# Mutations at the interface between an antibody Fv and a MliC family protein

The starting design is an antibody Fv modelled against a MliC family protein from an unclassified Pseudoalteromonas.

Target sequence: MTKGLFLAIPAALILSACNELPKTQEGNAAINYHCDSGAVFSVRIDAESATLTLGLATHTLIGERAASGAKYSNEELTFWGKGDNSILMLNDETWQCQRSD

Starting design: VH: EVQLVESGGGLVQPGGSLRLSCAASGFTFSDYQMNWVRQAPGKGLEWVGEIRDKFYRYTTHYAESVKGRFTISRDDSKNSLYLQMNSLKTEDTAVYYCARLGPNFYESSNEETHGGPWGQGTTVTVSS VL: DIVMTQTPLSLSVTPGQPASISCKSSQSFGNPFEGKSFNWVLQKPGQSPQRLIYELSNRVSGVPDRFSGSGSGTDFTLKISRVEAEDVGVYYCMQELSVLTFGQGTKLEIK

Folding the sequences together gives this model.
Amino acid sequence: MTKGLFLAIPAALILSACNELPKTQEGNAAINYHCDSGAVFSVRIDAESATLTLGLATHTLIGERAASGAKYSNEELTFWGKGDNSILMLNDETWQCQRSD
Amino acid sequence: EVQLVESGGGLVQPGGSLRLSCAASGFTFSDYQMNWVRQAPGKGLEWVGEIRDKFYRYTTHYAESVKGRFTISRDDSKNSLYLQMNSLKTEDTAVYYCARLGPNFYESSNEETHGGPWGQGTTVTVSS
Amino acid sequence: DIVMTQTPLSLSVTPGQPASISCKSSQSFGNPFEGKSFNWVLQKPGQSPQRLIYELSNRVSGVPDRFSGSGSGTDFTLKISRVEAEDVGVYYCMQELSVLTFGQGTKLEIK
Repeated sequence: MTKGLFLAIPAALILSACNELPKTQEGNAAINYHCDSGAVFSVRIDAESATLTLGLATHTLIGERAASGAKYSNEELTFWGKGDNSILMLNDETWQCQRSD
Repeated sequence: EVQLVESGGGLVQPGGSLRLSCAASGFTFSDYQMNWVRQAPGKGLEWVGEIRDKFYRYTTHYAESVKGRFTISRDDSKNSLYLQMNSLKTEDTAVYYCARLGPNFYESSNEETHGGPWGQGTTVTVSS
Repeated sequence: DIVMTQTPLSLSVTPGQPASISCKSSQSFGNPFEGKSFNWVLQKPGQSPQRLIYELSNRVSGVPDRFSGSGSGTDFTLKISRVEAEDVGVYYCMQELSVLTFGQGTKLEIK
């Protein structure tokens, strides 16, 4: 159990935390995902940074290079989304995720 | 219909400059990162560089063979992608294609949002 | 950059016979999502490159079902169950996992 793991909320509890509209007027909409782990999370990008909400926790991520889609990471998480599909890597796990709406 | 049309190719001497254009239509150009790819005569496909979309503030990356000599830019209001080529060498002789990759982060996945189509290309010949 | 290595570089096939093209990447596509960054492109004689297979195994509209793509990790394969004359051209694997890179191409000819 690392110090970063204490901030992680069990994925099953985040359904109530973040159902912002997936798309807003200026293209900075949050996109919602549900994962094969049972987790849900949302991501909003702002250029070189992104905000990922998983359960009650909010993570700030930094952009990485990919030929397509949006890839962002920090010390705890890596997110990579392409259209309806994404992965979230955390705690040596990789979750396969689908856009909820 | 998604279309990409390259133009601006021609014959130029080594050390010269040339500017290529790519006109895009049939999709929301500002949402996609764009690429230049080239093909030397009788050779395979070679990535030249990329320019990201507005959500990444239009950052660019280049193949090592062109870094410092080529500059990619775009004008989203004109649905246009550009390649400025300076200090041209004979090894830059190629057909140049613009290419869309997909899908972007905000659009749903489907055949139309995945990589392609490719343009018809524009030929650059660098020769003495 | 990710290096994509195709084999063979040239195929000469009797019409109606199967063909298979291998592509090996220098880095693993470590999960099904990353595998969707793998594509096949066909350049027919005198034409610009056109996408053939996207997201590993999905045929672009109009591509016959005799074409199939598969693979995982570092090993990917394009198969043509019965080659036809219209299939001549150069086939490239292409990856979108990082900056865009291509295999060397495999030239398919009719024997």

Residues are numbered sequentially along each chain, and antibody residues are marked VH or VL. All structures are computed, and each effect described is a model's assessment of the interface rather than a measurement.

The Fv sits over the target loop from Arg65 to Gly69, and both chains hydrogen-bond to its backbone. On one side, CDR-H3 places VH Phe105 and VH Tyr106 against target Ile31, while CDR-H2 forms a salt bridge from VH Arg57 to target Asp46. On the other, VL Phe33 of CDR-L1 lies across the strands bearing target Trp80 and Ile87. This Fv is the first working design.

## 1. VL glutamate 34 to aspartate

Mutating VL glutamate 34 to aspartate greatly reduces predicted binding. In CDR-L1, the glutamate rests against target Trp80. Aspartate keeps the charge but is one methylene shorter, so it may offer the indole ring less nonpolar surface. The mutant cannot be placed reliably on the target, which leaves this explanation tentative.

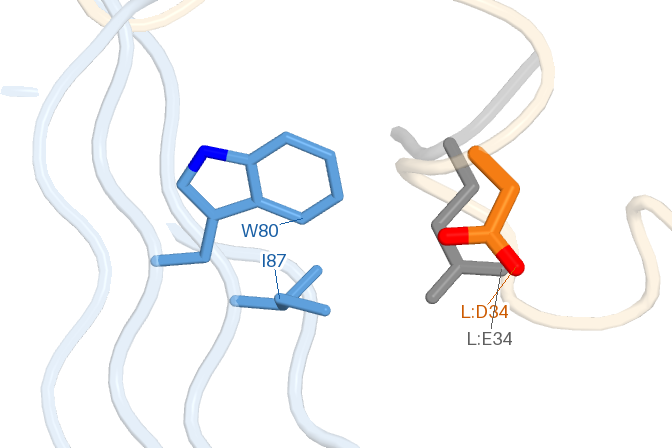
VL glutamate 34 (gray) to aspartate (orange), with target Trp80 and Ile87 (blue) and the variant laid onto the earlier design's pose. Dashes in these pictures mark polar contacts in a single prediction; a bond that most other predictions lack is treated as absent in the text.

## 2. VH phenylalanine 105 to valine and VH histidine 114 to tyrosine

With VH phenylalanine 105 changed to valine and VH histidine 114 to tyrosine, the design is predicted to bind better, and it becomes the working design. Both positions lie in CDR-H3. The phenylalanine contacts target Ile31, Ile45, Ala70 and Phe79. The smaller valine retains Ile31 and Ala70, adds Gly81, and hydrogen-bonds through its backbone to target Arg99. The tyrosine lies against target Lys82, whereas the histidine has no consistent partner.

Elsewhere, VL Glu96 gains a salt bridge to the same lysine, and some hydrogen bonds are lost. The loop may settle more favorably, but neither mutation can be credited alone.

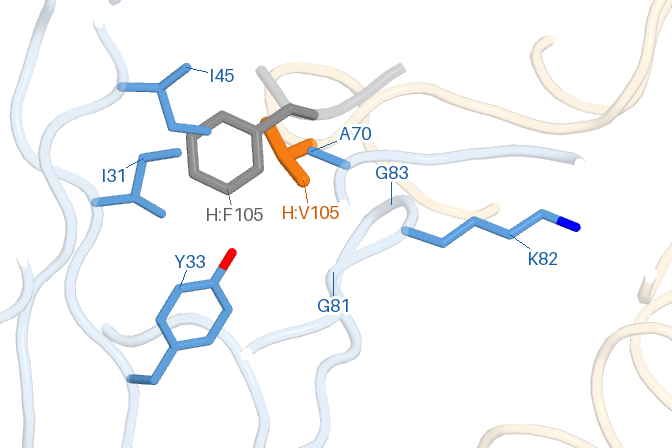
VH phenylalanine 105 to valine, among target residues including Ile31, Ile45, Ala70 and Gly81.

## 3. VH proline 103 to valine

The mutation of VH proline 103 to valine is expected to enhance affinity and is carried forward. The proline sits against target Lys82 and Gly83, which the valine only grazes. However, VH Glu50 now meets target Ala67, VH Tyr106 hydrogen-bonds to the backbone of target Ala29, and VL Glu96 trades its salt bridge for a backbone hydrogen bond. Removing the proline ring may free CDR-H3 to position neighboring residues better.

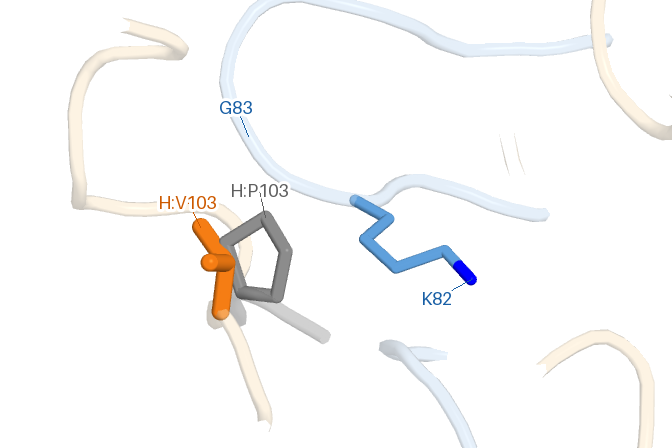
VH proline 103 to valine, beside target Lys82 and Gly83.

## 4. VH tyrosine 106 to glutamate

Changing VH tyrosine 106 to glutamate is predicted to be severely damaging. This CDR-H3 tyrosine covers target Gly27 and Ile31 and hydrogen-bonds to the backbone of Gly27 and Ala29. The glutamate design has no dependable modelled orientation, so its contacts are unknown. A carboxylate is probably ill suited to the nonpolar surface of target Ile31.

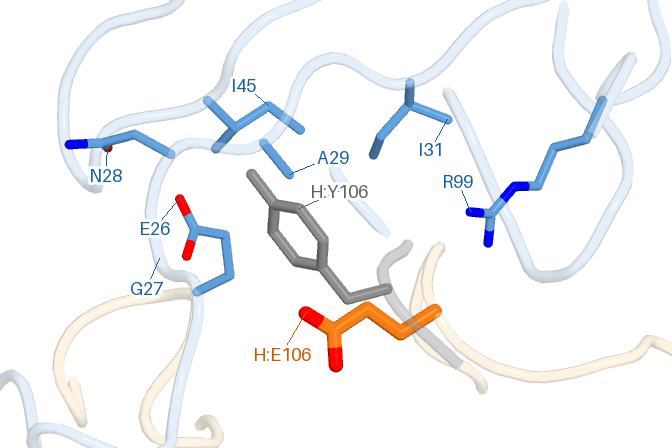
VH tyrosine 106 to glutamate, near target Gly27, Ala29 and Ile31.

## 5. VH serine 108 to threonine and VL leucine 97 to valine

The design combining VH serine 108 to threonine with VL leucine 97 to valine is predicted to bind much worse. In CDR-H3, the serine only skims target Asp84, while the threonine hydrogen-bonds to both Asp84 and Arg99. Its neighbor, VH Ser109, loses its own bonds to that aspartate. In CDR-L3, leucine and valine both contact target Trp80, although the shorter valine may cover it less well. These mixed changes do not clearly explain the loss or assign it to either mutation.

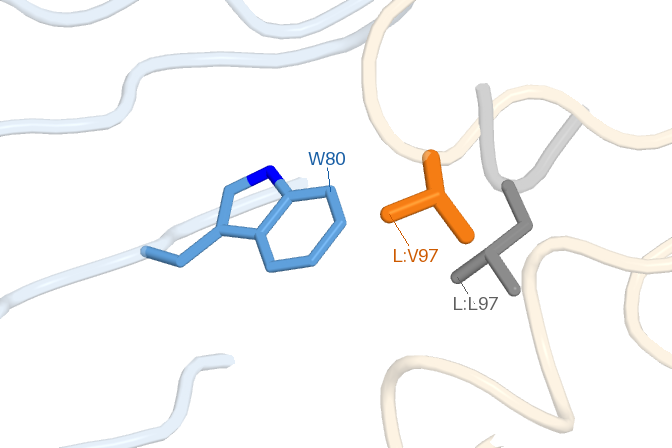
VL leucine 97 to valine, beside target Trp80.

## 6. VH arginine 52 to asparagine and VL serine 98 to aspartate

Predicted binding is sharply reduced when VH arginine 52 is mutated to asparagine and VL serine 98 to aspartate. The long CDR-H2 arginine hydrogen-bonds to the backbone of target Ala66 and Gly69, whereas asparagine scarcely reaches the surface. In CDR-L3, the aspartate replaces a marginal contact with a backbone hydrogen bond to target Ala67, and the Fv shifts. Loss of the arginine's hold on the loop is a plausible cause, though the added negative charge may contribute.

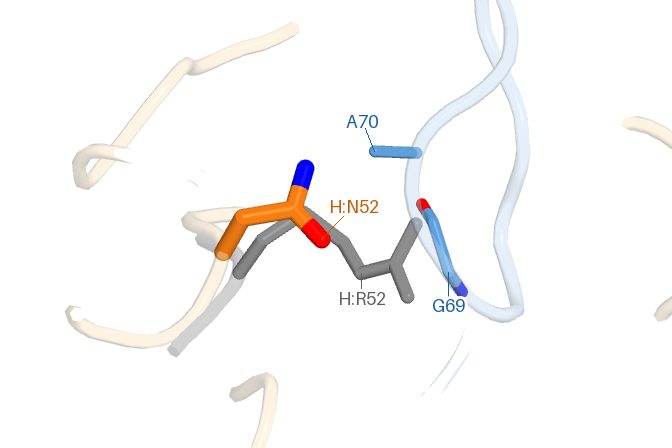
VH arginine 52 to asparagine, near target Gly69 and Ala70, with the old binder laid onto the new pose.

## 7. VH tyrosine 114 to glycine and VL phenylalanine 33 to leucine

Together, the mutations of VH tyrosine 114 to glycine and VL phenylalanine 33 to leucine are expected to reduce affinity greatly. Glycine removes a faint contact with target Lys82 and may loosen CDR-H3. Leucine keeps the phenylalanine's contacts with target Trp80, Ser86 and Ile87 but loses Gly81, Lys82, Asn85 and a backbone bond to Gln96. The Fv moves, and VH Asn104 loses its backbone bond to target Gly83. Either mutation, or both, could be responsible.

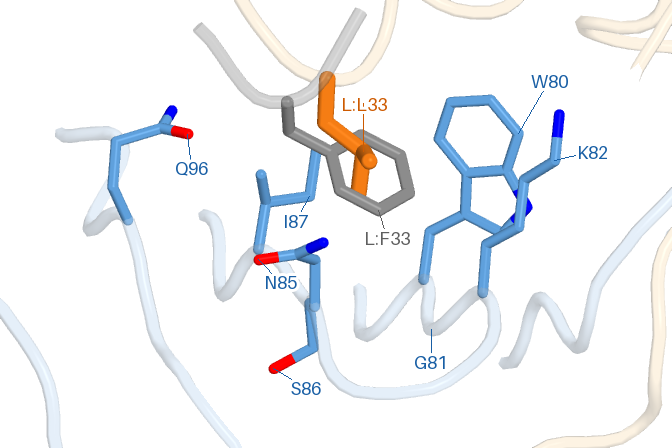
VL phenylalanine 33 to leucine, with target Trp80 to Lys82, Asn85 to Ile87, and Gln96.

## 8. VL phenylalanine 33 to methionine

Mutating VL phenylalanine 33 to methionine improves predicted binding and gives the new working design. Methionine preserves most of the ring's contacts, spanning target Trp80, Lys82, Asn85, Ser86 and Ile87. CDR-H3 gains hydrogen bonds to target Ser68, Lys82 and Asp84 while giving up contacts with Ala29 and Ala70. A long, flexible, nonpolar side chain may cover these strands while letting the other loops adjust.

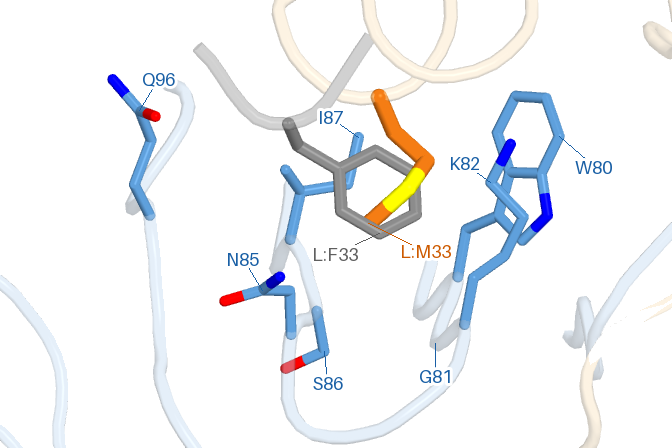
VL phenylalanine 33 to methionine, among target residues including Trp80, Lys82, Asn85 and Ile87.

## 9. VH glycine 102 to histidine

With VH glycine 102 changed to histidine, the design is predicted to bind far worse. The glycine lightly brushes target Ala67 and Ser68, and histidine presses against both. However, backbone hydrogen bonds from VH Val103 to target Ser68 and from VH Glu107 to target Asp84 disappear. The added bulk may displace CDR-H3, or the loop may need a conformation that favors glycine.

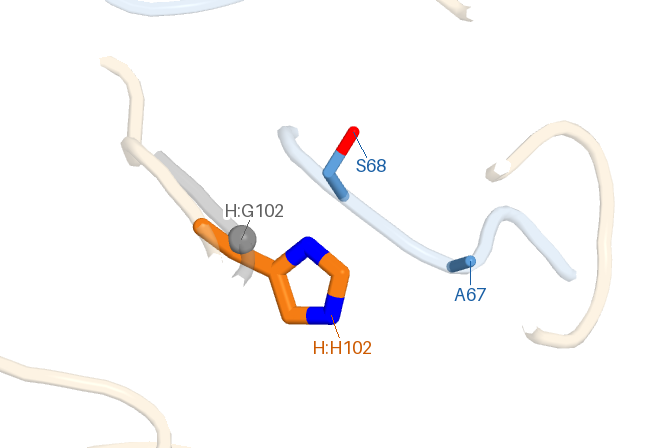
VH glycine 102 to histidine, beside target Ala67 and Ser68.

## 10. VL serine 98 to tyrosine

The mutation of VL serine 98 to tyrosine leaves predicted binding essentially unchanged and is not retained. Both residues contact target Arg65, and the tyrosine adds a hydrogen bond through its backbone. Salt bridges also form from VH Glu50 to target Arg65 and from VL Glu96 to target Lys82. The cost of removing water from these polar groups may offset their benefit.

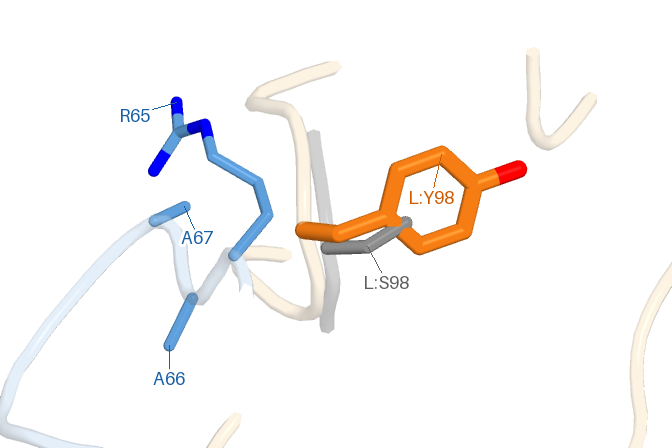
VL serine 98 to tyrosine, near target Arg65, Ala66 and Ala67.

## 11. VH tyrosine 106 to leucine

Changing VH tyrosine 106 to leucine is predicted to be tolerated, without a clear gain. In the working design, the tyrosine's steady contact is with target Ile31, and leucine preserves it. Taken with the glutamate in design 4, this suggests that nonpolar surface matters more here than a ring or hydroxyl. The tyrosine stays.

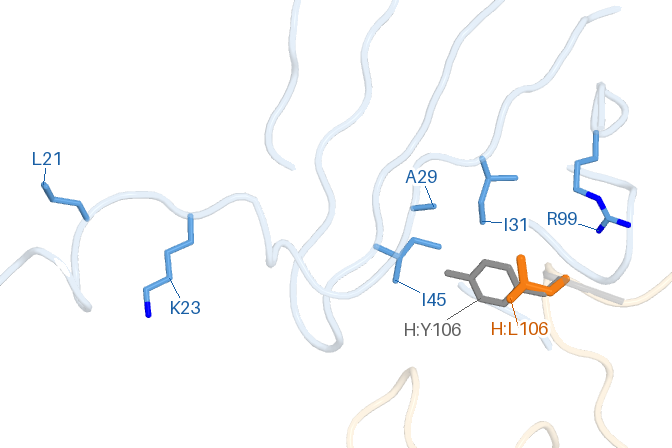
VH tyrosine 106 to leucine, among target residues including Ala29, Ile31 and Ile45.

## 12. VL serine 98 to tryptophan

Predicted binding is about the same after mutation of VL serine 98 to tryptophan, so the working design stands. Like tyrosine, tryptophan keeps the serine's contact with target Arg65 and adds a backbone hydrogen bond to it. The position appears to have room for a large ring without benefiting from one.

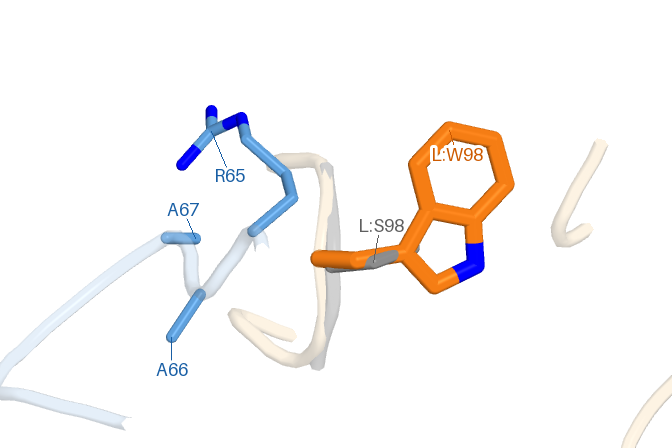
VL serine 98 to tryptophan, near target Arg65, Ala66 and Ala67.

## 13. VL valine 99 to isoleucine

Mutating VL valine 99 to isoleucine is expected to have little effect on affinity, and valine is kept. Either CDR-L3 residue makes only glancing contact with target Arg65 and Ala67. VL Ser98 gains a backbone bond to that alanine, but the extra carbon apparently finds little surface to bury.

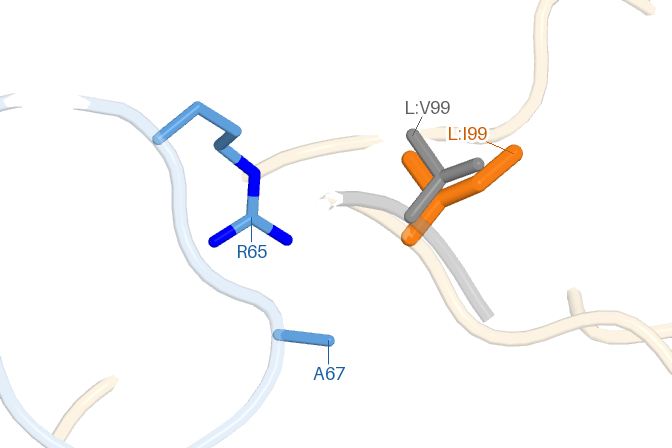
VL valine 99 to isoleucine, near target Arg65 and Ala67.

## 14. VL methionine 33 to valine

The change of VL methionine 33 to valine is predicted to be strongly damaging. Valine still meets target Trp80 and Ile87 and adds Gln96, but loses Lys82, Asn85 and Ser86. VL Lys36 also parts from target Asn85. A short, branched side chain probably cannot span the patch that methionine or phenylalanine covers, consistent with the narrower contact of leucine in design 7.

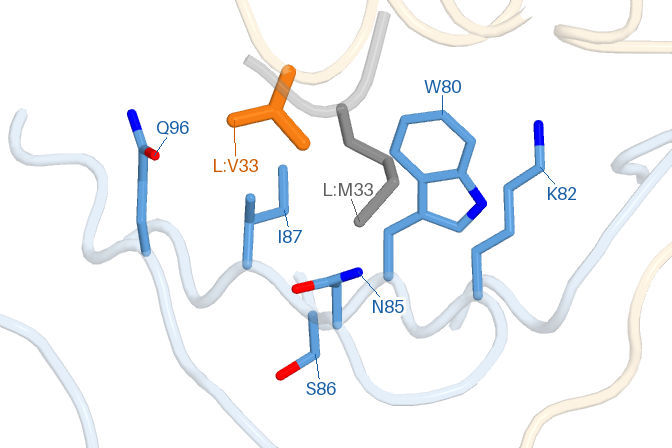
VL methionine 33 to valine, with target Trp80, Lys82, Asn85 to Ile87, and Gln96.

## 15. VH glutamate 107 to lysine

With VH glutamate 107 changed to lysine, the design is predicted to bind about equally well and is not carried forward. The glutamate's backbone hydrogen-bonds to target Asp84 and Arg99, whereas lysine makes no persistent contact. New contacts from other CDR-H3 residues to target Ile45, Ala70 and Lys82 may compensate.

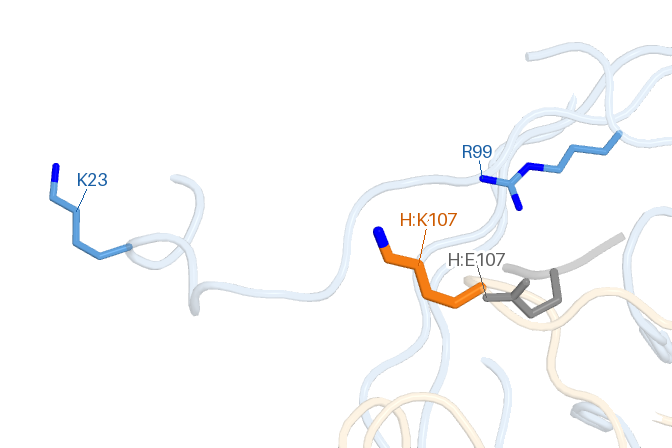
VH glutamate 107 to lysine, with target Lys23 and Arg99.

## 16. VH arginine 57 to tyrosine

Mutation of VH arginine 57 to tyrosine is predicted to be roughly neutral, and the working design keeps arginine. Tyrosine gives up the salt bridge to target Asp46 but lies against both Asp46 and Ala47, while VH Phe55 gains contact with target Asn28. Packing seems able to substitute for the charge pair.

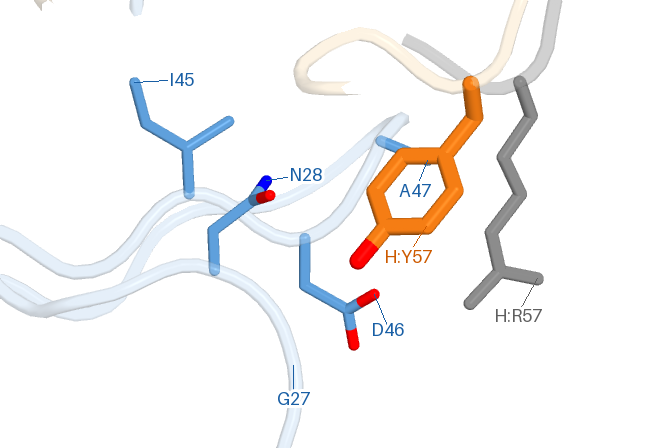
VH arginine 57 to tyrosine, near target Asn28, Asp46 and Ala47.

## Final design and preferences of the target

Design 8 is the best overall and is predicted to bind far better than the starting design. It carries VH proline 103 to valine, VH phenylalanine 105 to valine, VH histidine 114 to tyrosine and VL phenylalanine 33 to methionine.

Final design: VH: EVQLVESGGGLVQPGGSLRLSCAASGFTFSDYQMNWVRQAPGKGLEWVGEIRDKFYRYTTHYAESVKGRFTISRDDSKNSLYLQMNSLKTEDTAVYYCARLGVNVYESSNEETYGGPWGQGTTVTVSS VL: DIVMTQTPLSLSVTPGQPASISCKSSQSFGNPMEGKSFNWVLQKPGQSPQRLIYELSNRVSGVPDRFSGSGSGTDFTLKISRVEAEDVGVYYCMQELSVLTFGQGTKLEIK

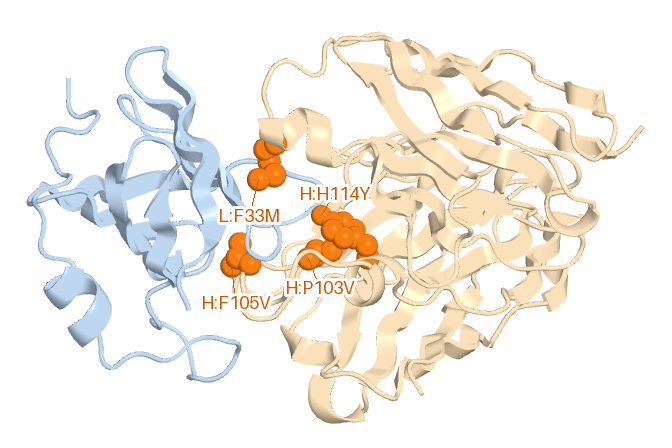
The final complex, with the target in pale blue, the Fv in pale orange, and side chains that differ from the start as orange spheres.

The predictions favor a binder that hydrogen-bonds to the target loop from Arg65 to Gly69 and covers the nonpolar patches on either side. Over target Trp80 and Ile87, they favor a long nonpolar side chain at VL 33, with methionine ahead of phenylalanine, and glutamate rather than aspartate at VL 34. At target Ile31, tyrosine or leucine serves at VH 106. Along the central loop, glycine is preferred at VH 102 and valine at VH 103. Support for VH Arg52, VH Val105, VH Ser108, VH Tyr114 and VL Leu97 comes only from paired mutations.

VH 57, VH 107, VL 98 and VL 99 accept the single mutations tried, with no clear predicted gain. The predictions argue against shortening VL 33 or VL 34, adding bulk at VH 102, or placing a negative charge at VH 106.